# Substitutions in a minibinder against a Solirubrobacter DUF4111 protein

The target was a DUF4111 domain-containing protein from Solirubrobacter, possibly a single domain of the full protein. Its binding site combined largely nonpolar strands with helices and loops carrying charged and polar side chains.

Target sequence: MRDYLDELTRRLRARLGDRLLAAWMIGSSALGDFDASRSDIDVQAISSERLSPEELRALAADLSAVACPVRGLEFVLYAREDLVDPLGPAFSLNLNTGPGMDHHEGYRPDAEPRFWFTLDVAIARQHAVPLAGPHPRELLPDLPRELVVARLHDSLAWWGDYGGPQAVLAACRALAWNDIGRWLSKGEAARWAADPIADAALATRSDPHAAGPTADDVASFVDRARQRLG

Starting binder, 79 residues: SDDDDDDFDDDSREERNAILKEVLERLGEEHGVDDLEGEELFDAIFDIASEFYDYAKEHGLAFDDSAQEVLLDFVYALL

Structure prediction before any mutation:
């Protein structure tokens, strides 16, 4: 793990030079975990200016070439000027790569749901391990509450369509932030919710034989959560 | 080693870093990291990193590159 993160940081510094303002690991991504089996490494980095499309592709190649010791890397680069946007932070590069995930290189923030990135930036201000440069609270904007609430509505609409235990867990995380201002892990949020539907969803993460919540319970829980977000 | 742009001398930096290491050890014990693995360990690490930053900020302990290395060494020992 250490050698991997050090090499990623070294390649970021080599490619970006003085344009690299910061990089950090983030915990409990708002993108959620479609695959219950894993620990991905989630990294964000901030550049002082936008990179050219050619530079972005070269960076994606550089980072993808490092042998990943886990399922994969979810890496997002933001230019500092693009952190402020009406829909939330607009990435320069969204890279998914590694031995256990499908490779993805996104270069257009409007082609992907913005809530993933807005919520991850909000999470990074609370739950990050710096790799280079200052702590995220020194660099990332403190996003307005109404923006985060709007993106949480988008998130819960998406999770409502997705369904299953993961939709309930995503709703628990949204409710915890809404009520206490903290981004809790999936387990912490489910326990905080103190609801039998949340308990049933959480049980599926550790027990493959757990029945989980019914589809009707999932839909009802997500709908109630959306109503409480206001 | 200590590449640092603040006003701290090496002795003050060593004293601060010793405090920060003790804070991390206490936070690790409070979260029970020795009994955790996988996703639960990752979640605890990010909670500890947040609490560590808050501690440093509240007590006026500079969070420079050397302090970040103390945190990162703690994290890497768990991963």
């Amino acid at each position: 793990m250490r050698d991997y993160l050090d090499e990623l940081t070294r390649r970021l510094r080599a490619r970006l030079g003085d344009r690299l303002l910061a990089a950090w690991m983030i915990g409990s991504s708002a993108l959620g975990d479609f695959d219950a089996s894993r620990s991905d490494i989630d990294v964000q980095a901030i550049s002082s200016e936008r990179l050219s499309p050619e530079e972005l592709r070269a960076l994606a190649a550089d980072l993808s070439a490092v042998a990943c010791p886990v399922r994969g890397l979810e890496f997002v680069l933001y230019a500092r000027e693009d952190l402020v946007d009406p829909l939330g932070p607009a990435f320069s590069l969204n890279l998914n790569t590694g031995p256990g995930m499908d490779h993805h290189e996104g270069y257009r923030p409007d082609a992907e749901p913005r809530f993933w990135f807005t919520l991850d930036v909000a999470i990074a201000r609370q739950h990050a391990v710096p790799l280079a440069g200052p702590h995220p609270r020194e660099l990332l904007p403190d996003l307005p509450r109404e923006l985060v609430v709007a993106r949480l509505h988008d998130s819960l609409a998406w999770w409502g369509d997705y369904g299953g235990p993961q939709a309930v867990l995503a709703a628990c995380r949204a409710l915890a932030w809404n009520d206490i201002g903290r981004w809790l892990s999936k387990g912490e949020a489910a326990r905080w919710a103190a609801d039998p539907i949340a308990d049933a969803a959480l049980a599926t993460r550790s027990d493959p034989h757990a029945a989980g919540p019914t589809a009707d319970d999932v839909a009802s829980f997500v709908d109630r959560a959306r109503q409480r977000l206001g | 080693s200590d590449d640092d742009d603040d006003d701290f001398d090496d002795d003050s930096r060593e004293e601060r870093n010793a405090i920060l290491k003790e804070v991390l050890e206490r936070l690790g014990e409070e979260h029970g990291v020795d009994d955790l693995e996988g996703e639960e360990l990752f979640d605890a690490i990010f909670d500890i990193a947040s609490e560590f930053y808050d501690y440093a900020k509240e007590h006026g302990l500079a969070f420079d590159d050397s302090a970040q290395e103390v945190l990162l060494d703690f994290v890497y020992a768990l991963l």

All structures and outcomes here were computed, and none was tested experimentally.

The starting binder met the target with its second and third helices. On helix 2, Phe46 lay against target residues Met25 to Gly27 and His127 to Val129, while the binder's Ser50, Tyr53 and Asp54 gathered around target Arg137. Helix 3 ran from target Pro130 to the target's N-terminal helix. Each variant was made from the best design so far, called the parent sequence, and compared with it.

## E39K/F46Y/A49V

The model suggested that E39K/F46Y/A49V left affinity far lower than before. On binder helix 2, Tyr46 hydrogen-bonded to target Arg173 and gave up the packing on target Met25, Ile26, Ala128 and Val129. Binder residue 39 switched its salt bridge from target Arg205 to Asp33, and binder Val49 settled against target Val129. The new hydroxyl may have drawn the ring off its nonpolar seat, though that effect was not isolated.

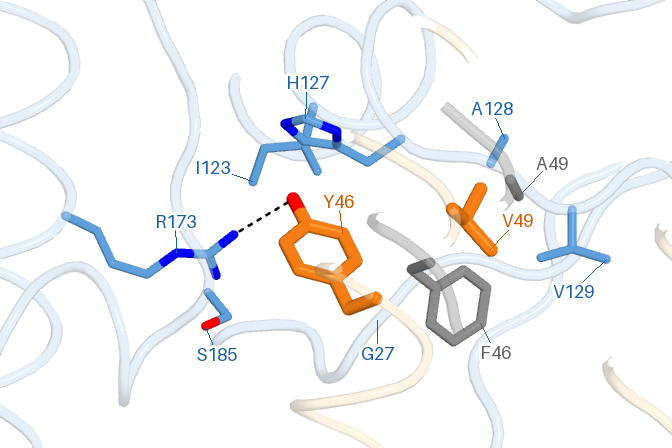
F46Y and A49V near target His127, Val129 and Arg173, with old side chains gray, new ones orange and target residues blue. These views use one predicted model apiece and draw its polar contacts as dashes; the discussion ignores those that don't recur across predictions.

## A67V

The A67V variant showed essentially unchanged predicted binding. Neither alanine nor valine at this helix 3 position made lasting contact with the target, and the substitution was not kept.

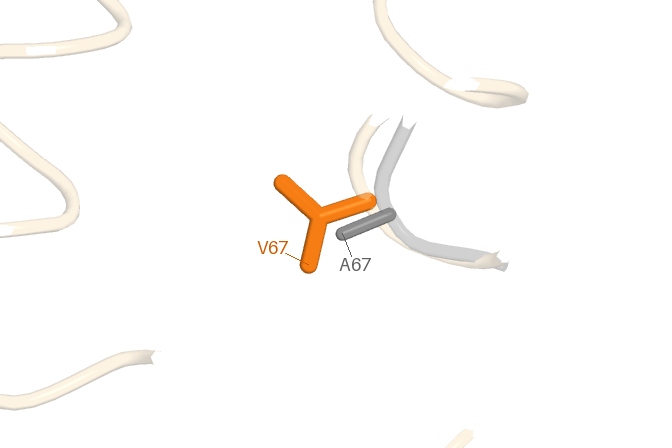
A67V, with no target residue close enough to draw.

## D6A/E37S

With D6A/E37S applied, binding was expected to persist about unchanged. The binder lost acidic groups from helix 1 and a loop, but neither position engaged the target before or after. The parent sequence stayed.

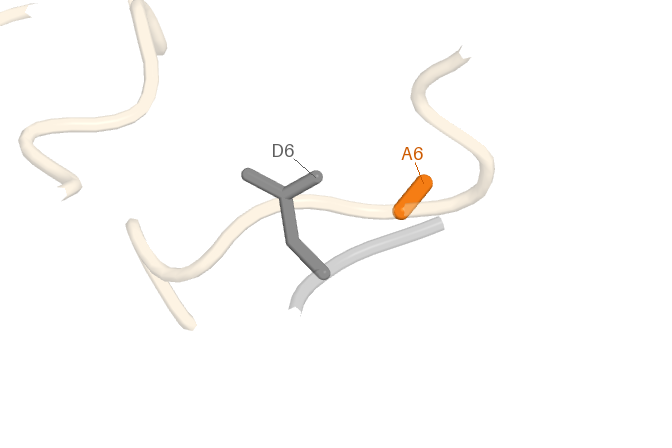
D6A, with the old binder laid onto the new pose and no target residue in range.

## Q68V

The Q68V variant was predicted to be a weaker binder than the parent sequence. Gln68, on binder helix 3, had rested on target Pro130 and hydrogen-bonded to the backbone of target Gly133. Valine kept only the proline contact, so the cost probably came from replacing a long, polar side chain with one that could not make that bond.

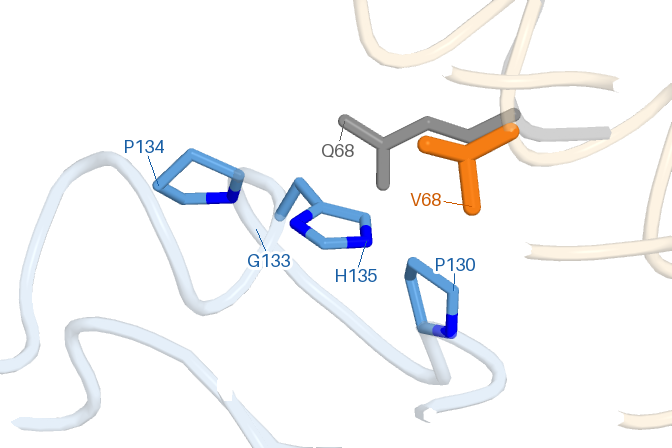
Q68V beside target Pro130, Gly133, Pro134 and His135.

## F46W/S50T

Modelling put the affinity of F46W/S50T far below that of the parent sequence. Binder Trp46 lost contact with target Ala128 and Val129. Binder Thr50 kept serine's hydrogen bond to the backbone of target Gln126 but dropped the one to target Arg137. A poor fit of the larger ring, the missing bond or both could have been responsible.

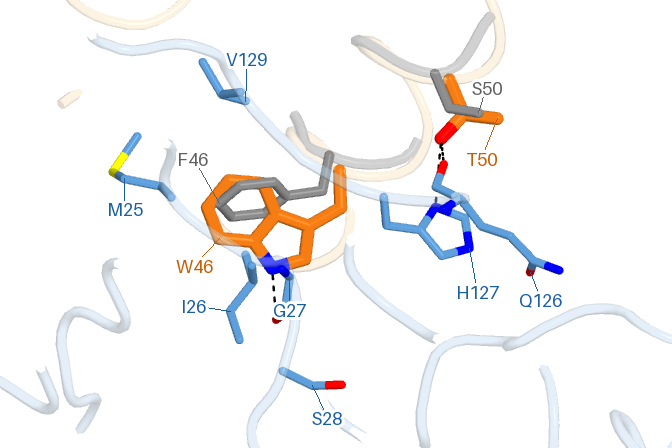
F46W and S50T with target Met25 to Ser28, Gln126, His127 and Val129.

## L72F/L79Y

The L72F/L79Y variant showed much poorer predicted binding. On binder helix 3, Leu72 had only grazed target Val129, Pro130 and Leu131, while the binder's terminal Leu79 lay against target Met1. The variant could not be placed reliably on the target, so no contacts were available to explain the effect of the bulkier aromatic rings.

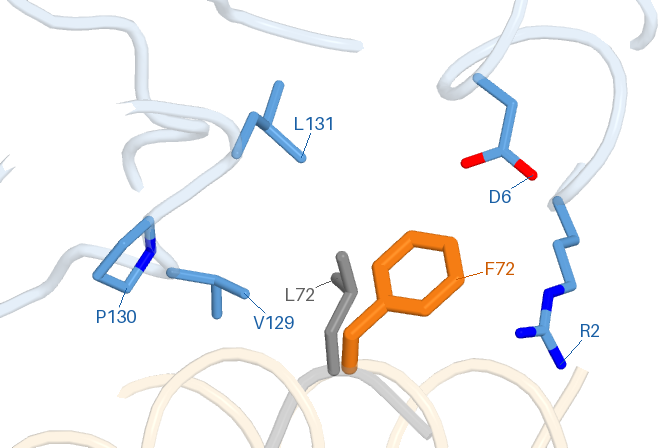
L72F laid onto the earlier design's pose, near target Arg2, Asp6 and Val129 to Leu131.

## F42M/D47S/S50E

With F42M/D47S/S50E applied to helix 2, binding was predicted to strengthen. Binder Glu50 exchanged serine's hydrogen bonds for a salt bridge with target Arg137 and packing against target Gln126. D47S removed a negative charge from beside target Glu188, and F42M gave up a contact with target Ser39. Binder Asp43 also gained a hydrogen bond to target Ser185.

Better charge matching was a plausible explanation, although no substitution could be credited alone. All three were carried forward.

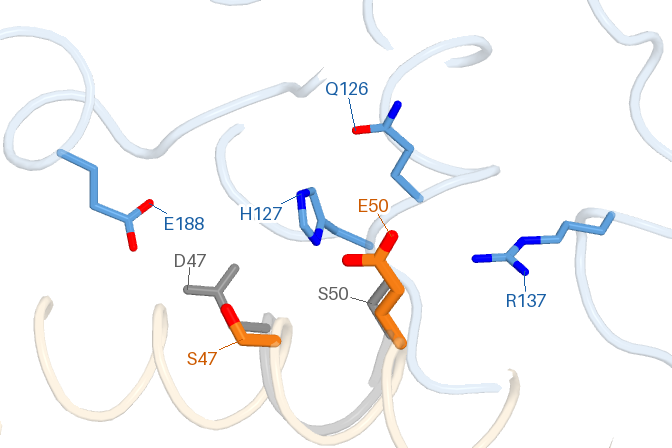
S50E and D47S with target Gln126, His127, Arg137 and Glu188.

## A56T

The A56T variant was computed to be a stronger binder than the parent sequence. This helix 2 position had no stable target contact with either side chain, and binder Asp43 lost its packing on target Ser185, so the contacts did not explain the gain. Thr56 joined the parent sequence.

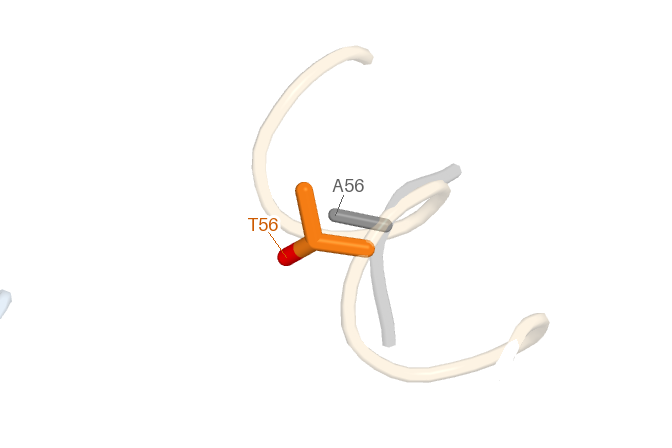
A56T, with no target residue near enough to show.

## F46V

The model indicated that F46V left affinity far lower than before. Binder Val46 still reached target Gly27 and His127 but no longer Met25, Ile26, Ala128 or Val129. Binder Met42 picked up target Met25 and binder Glu50 bonded to target His127, while binder Asp43 lost its bond to target Ser185. The short, branched valine was probably unable to cover the strand surface that phenylalanine had buried.

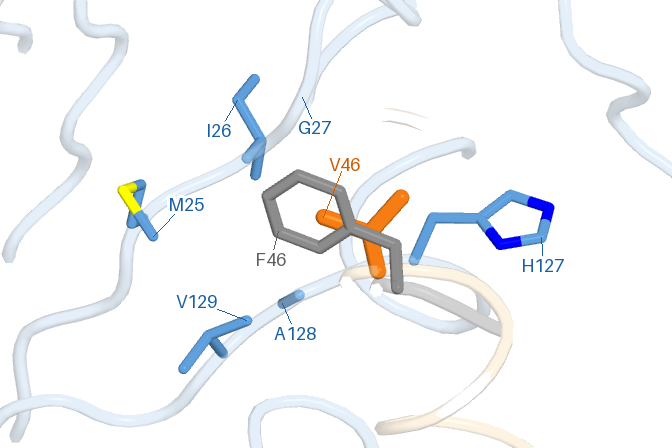
F46V against target Met25 to Gly27 and His127 to Val129.

## I19V

The I19V variant showed about the same predicted binding. It trimmed a methyl group from binder helix 1, at a position that held no steady contact with the target in either form, and was not retained.

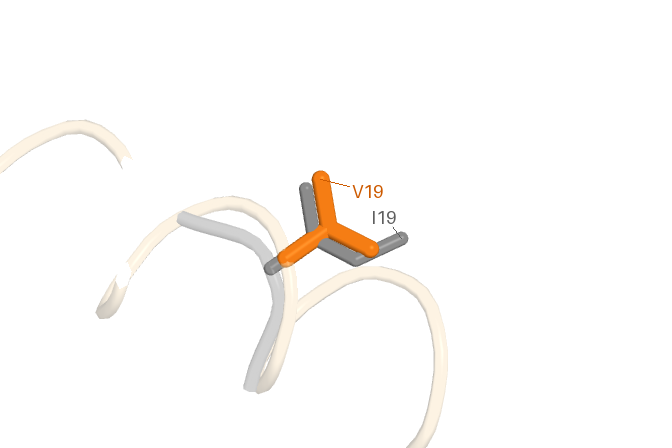
I19V, with no target residue within drawing distance.

## D43H/D54W/Q68L

When D43H/D54W/Q68L was applied, modelled binding weakened sharply. Binder His43 lay against target His127, Leu184 and Ser185, and its hydrogen bond went to target Glu188 instead of Ser185. Binder Trp54 leaned on target Arg137 where aspartate had formed a salt bridge. Binder Leu68 added contact with target Ala132, while binder Phe63 parted from target His135. The extra packing may not have repaid the lost charge pairing, but the three effects could not be separated.

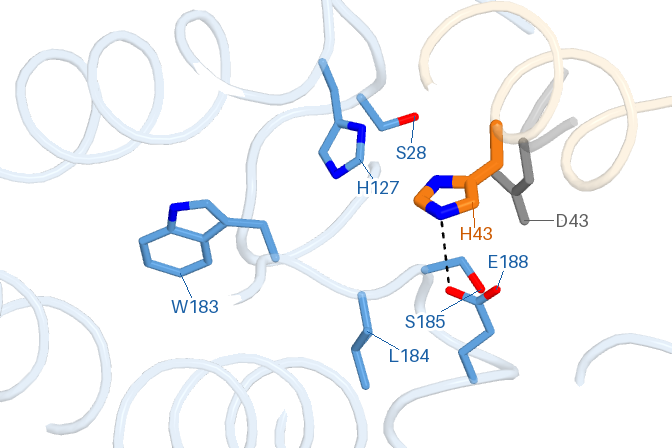
D43H among target Ser28, His127, Trp183 to Ser185 and Glu188.

## F46M/K57E/D65E

The F46M/K57E/D65E variant was predicted to bind more weakly than the parent sequence. Binder Met46 preserved phenylalanine's packing partners and added a backbone hydrogen bond to target His127. The charge reversal at binder position 57, on helix 2, moved its salt bridge from target Glu138 to Arg137, while position 65 on helix 3 stayed out of the interface.

Losing the Glu138 pairing may have mattered, since the binder's Glu50 and Asp54 already served target Arg137. Binder Glu39 also came close to the like charge of target Asp33.

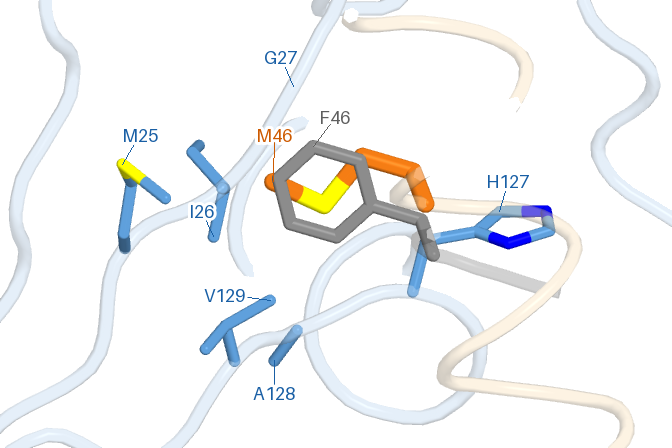
F46M with target Met25 to Gly27 and His127 to Val129.

## E39N/E50L/L72F

The model suggested that E39N/E50L/L72F greatly lowered affinity. In the parent sequence, Glu50 formed salt bridges with target Arg137 and Arg182, and binder Glu39 with target Arg205. The neutral replacements lost these, leaving binder Leu50 against target Gln126 and binder Asn39 just brushing target Arg38. Binder Phe72 added contact with target Arg2, but binder Gln68 came off target Pro130. Lost charge pairing was a likely contributor, although Phe72 had also been present in an earlier large predicted drop.

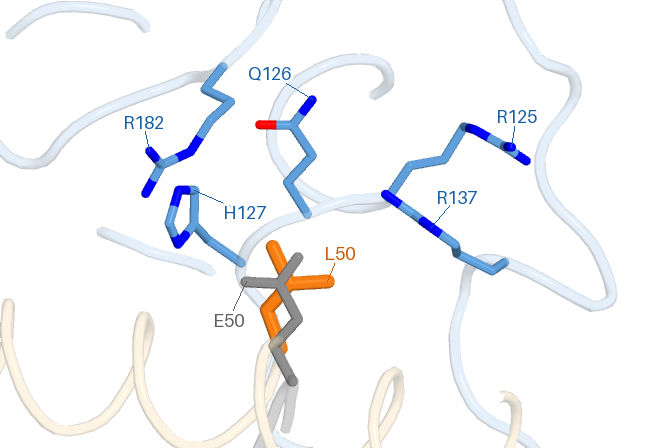
E50L near target Gln126, Arg137 and Arg182.

## D35G/Q68R

The D35G/Q68R variant showed better predicted binding. Binder Gln68 had by now retained only its contact with target Pro130. Arginine stretched along target Pro130, Leu131 and Ala132 and restored the hydrogen bond to the backbone of target Gly133, despite the nearby positive charge of target Arg13.

A long chain ending in hydrogen-bond donors seemed to suit this strand, in keeping with Q68V. Binder loop position 35 made no persistent contact before or after, but an indirect contribution from glycine remained possible. Both substitutions were carried forward.

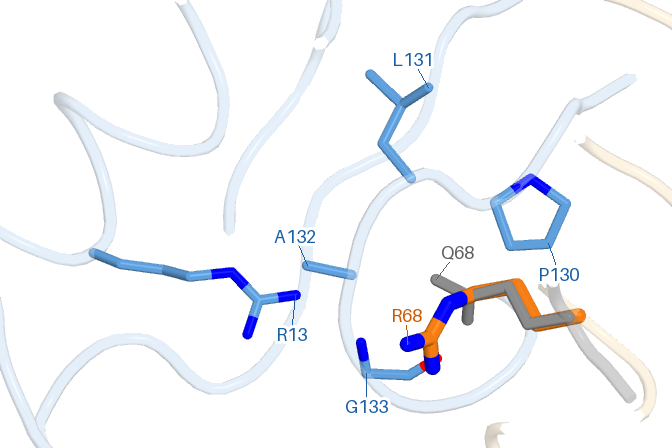
Q68R with target Arg13 and Pro130 to Gly133.

## D43E/Y53I/Y76A

With D43E/Y53I/Y76A applied, the hold on the target was expected to weaken greatly. Binder Ile53 touched target Pro130 and His135 but lacked tyrosine's packing on target Arg137 and hydrogen bond to Glu138. On binder helix 3, Ala76 kept contact with target Arg2 but lost target Leu5 and the bond to Asp6. New salt bridges, including one from binder Glu43 to target Arg205, did not compensate. The tyrosines probably helped by combining a broad ring with a polar tip, though neither was tested alone.

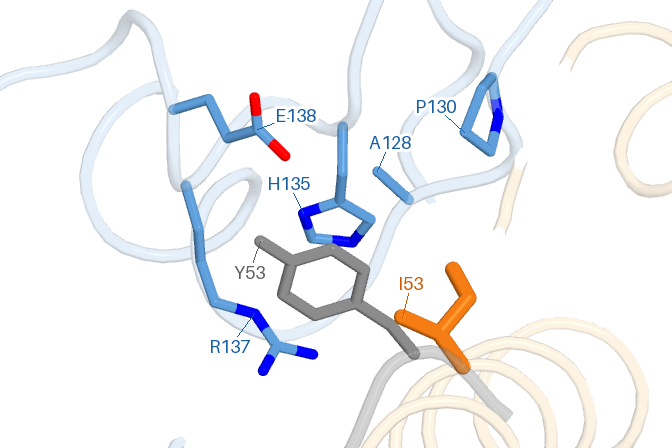
Y53I beside target Pro130, His135, Arg137 and Glu138.

## D43S/E50Y

The D43S/E50Y variant was modelled as a weaker binder than the parent sequence. Binder Tyr50 rested on target Gln126 and Arg137 without glutamate's salt bridges, and binder Lys57 lost its pairing with target Glu138. Binder position 43 made only glancing contact either way. As with the variant containing E50L, the result suggested that this arginine-rich patch favored an acidic partner.

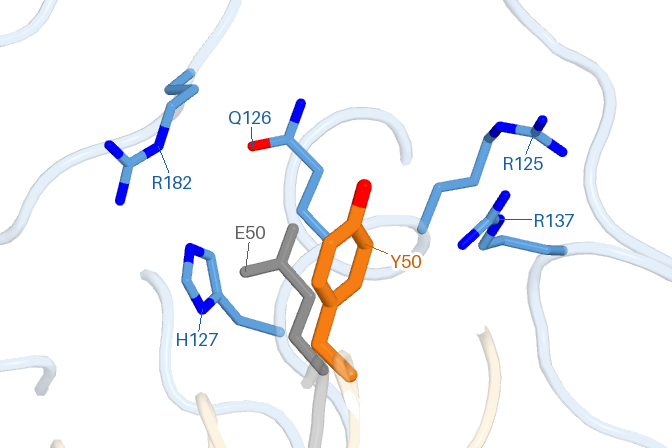
E50Y with target Arg125 to His127, Arg137 and Arg182.

## F46M

The model suggested that F46M alone left affinity about where it was. Binder Met46 covered the same target residues as phenylalanine, probably because its long, flexible, nonpolar chain could follow the same surface. This pointed to K57E or D65E as the source of the earlier decline with F46M/K57E/D65E, although the parent sequence had since changed. The binder kept Phe46.

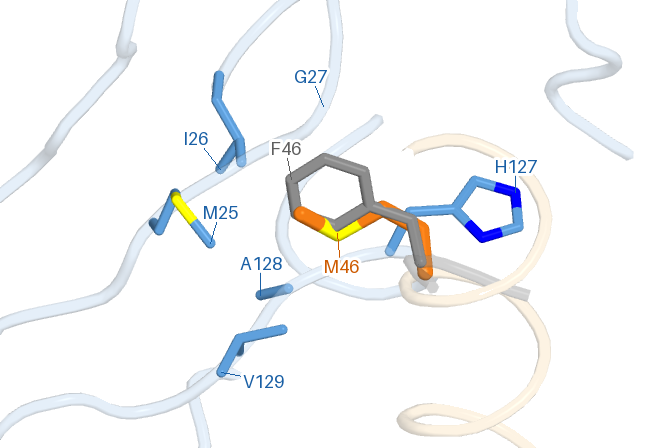
F46M facing target Met25 to Gly27 and His127 to Val129.

## F46I/R68Y

The F46I/R68Y variant showed far poorer predicted binding. It replaced both binder Phe46, seated on the target's strands, and binder Arg68, which ran along target Pro130 to Gly133. No dependable model of the complex emerged, so the new contacts were unknown. Isoleucine branches near the backbone as valine does and may have fitted as poorly, but Tyr68 could also have been responsible.

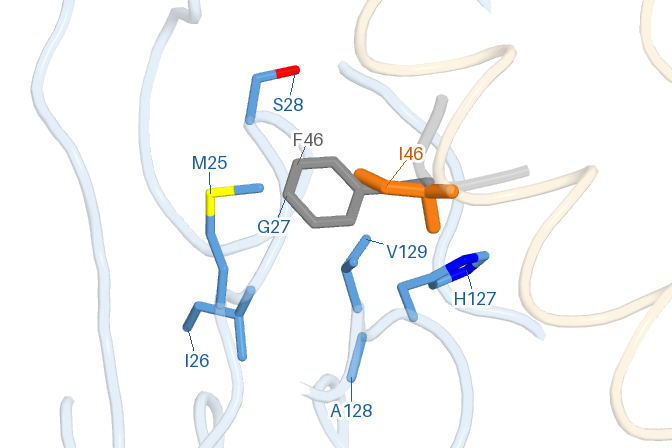
F46I with target Met25 to Ser28 and His127 to Val129.

## D35G/F42M/D47S/S50E/A56T/Q68R

The best design overall carried D35G/F42M/D47S/S50E/A56T/Q68R. It was predicted to bind far better than the starting binder, and its interface was modelled with confidence.

Final sequence: SDDDDDDFDDDSREERNAILKEVLERLGEEHGVDGLEGEELMDAIFSIAEEFYDYTKEHGLAFDDSAREVLLDFVYALL

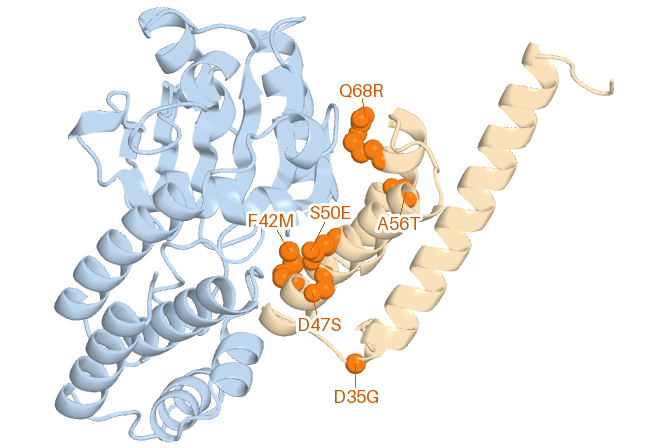
The final complex, with the target pale blue, the binder pale orange and side chains that differ from the start as orange spheres.

## What the predictions favored

At binder position 46, the predictions favored a nonpolar side chain spanning target Met25 to Gly27 and His127 to Val129. Phenylalanine and methionine served about equally. Valine was strongly disfavored, and isoleucine, tyrosine and tryptophan appeared only in combinations with much poorer predicted binding.

Around that anchor, the preferred design matched the target's charges. Binder Glu50 paired with target Arg137 and Arg182, binder Asp54 with target Arg137, binder Lys57 with target Glu138, and binder Glu39 with target Arg205. Variants that neutralized or reversed these charges all fared worse, though always alongside other substitutions. A neutral residue at binder position 47 avoided a like charge beside target Glu188.

At binder position 68, the favored side chain was arginine, long enough to lie along the strand and bond to the backbone of target Gly133. The binder's Tyr53 and Tyr76 supplied both packing and hydrogen bonds, while its Phe63, Asp73 and Val75 made contacts that no substitution tested. Both variants replacing binder Leu72 with phenylalanine fared poorly. Overall, the predictions favored preserving full coverage of the target's strands and argued against trading salt bridges or hydrogen bonds for nonpolar bulk.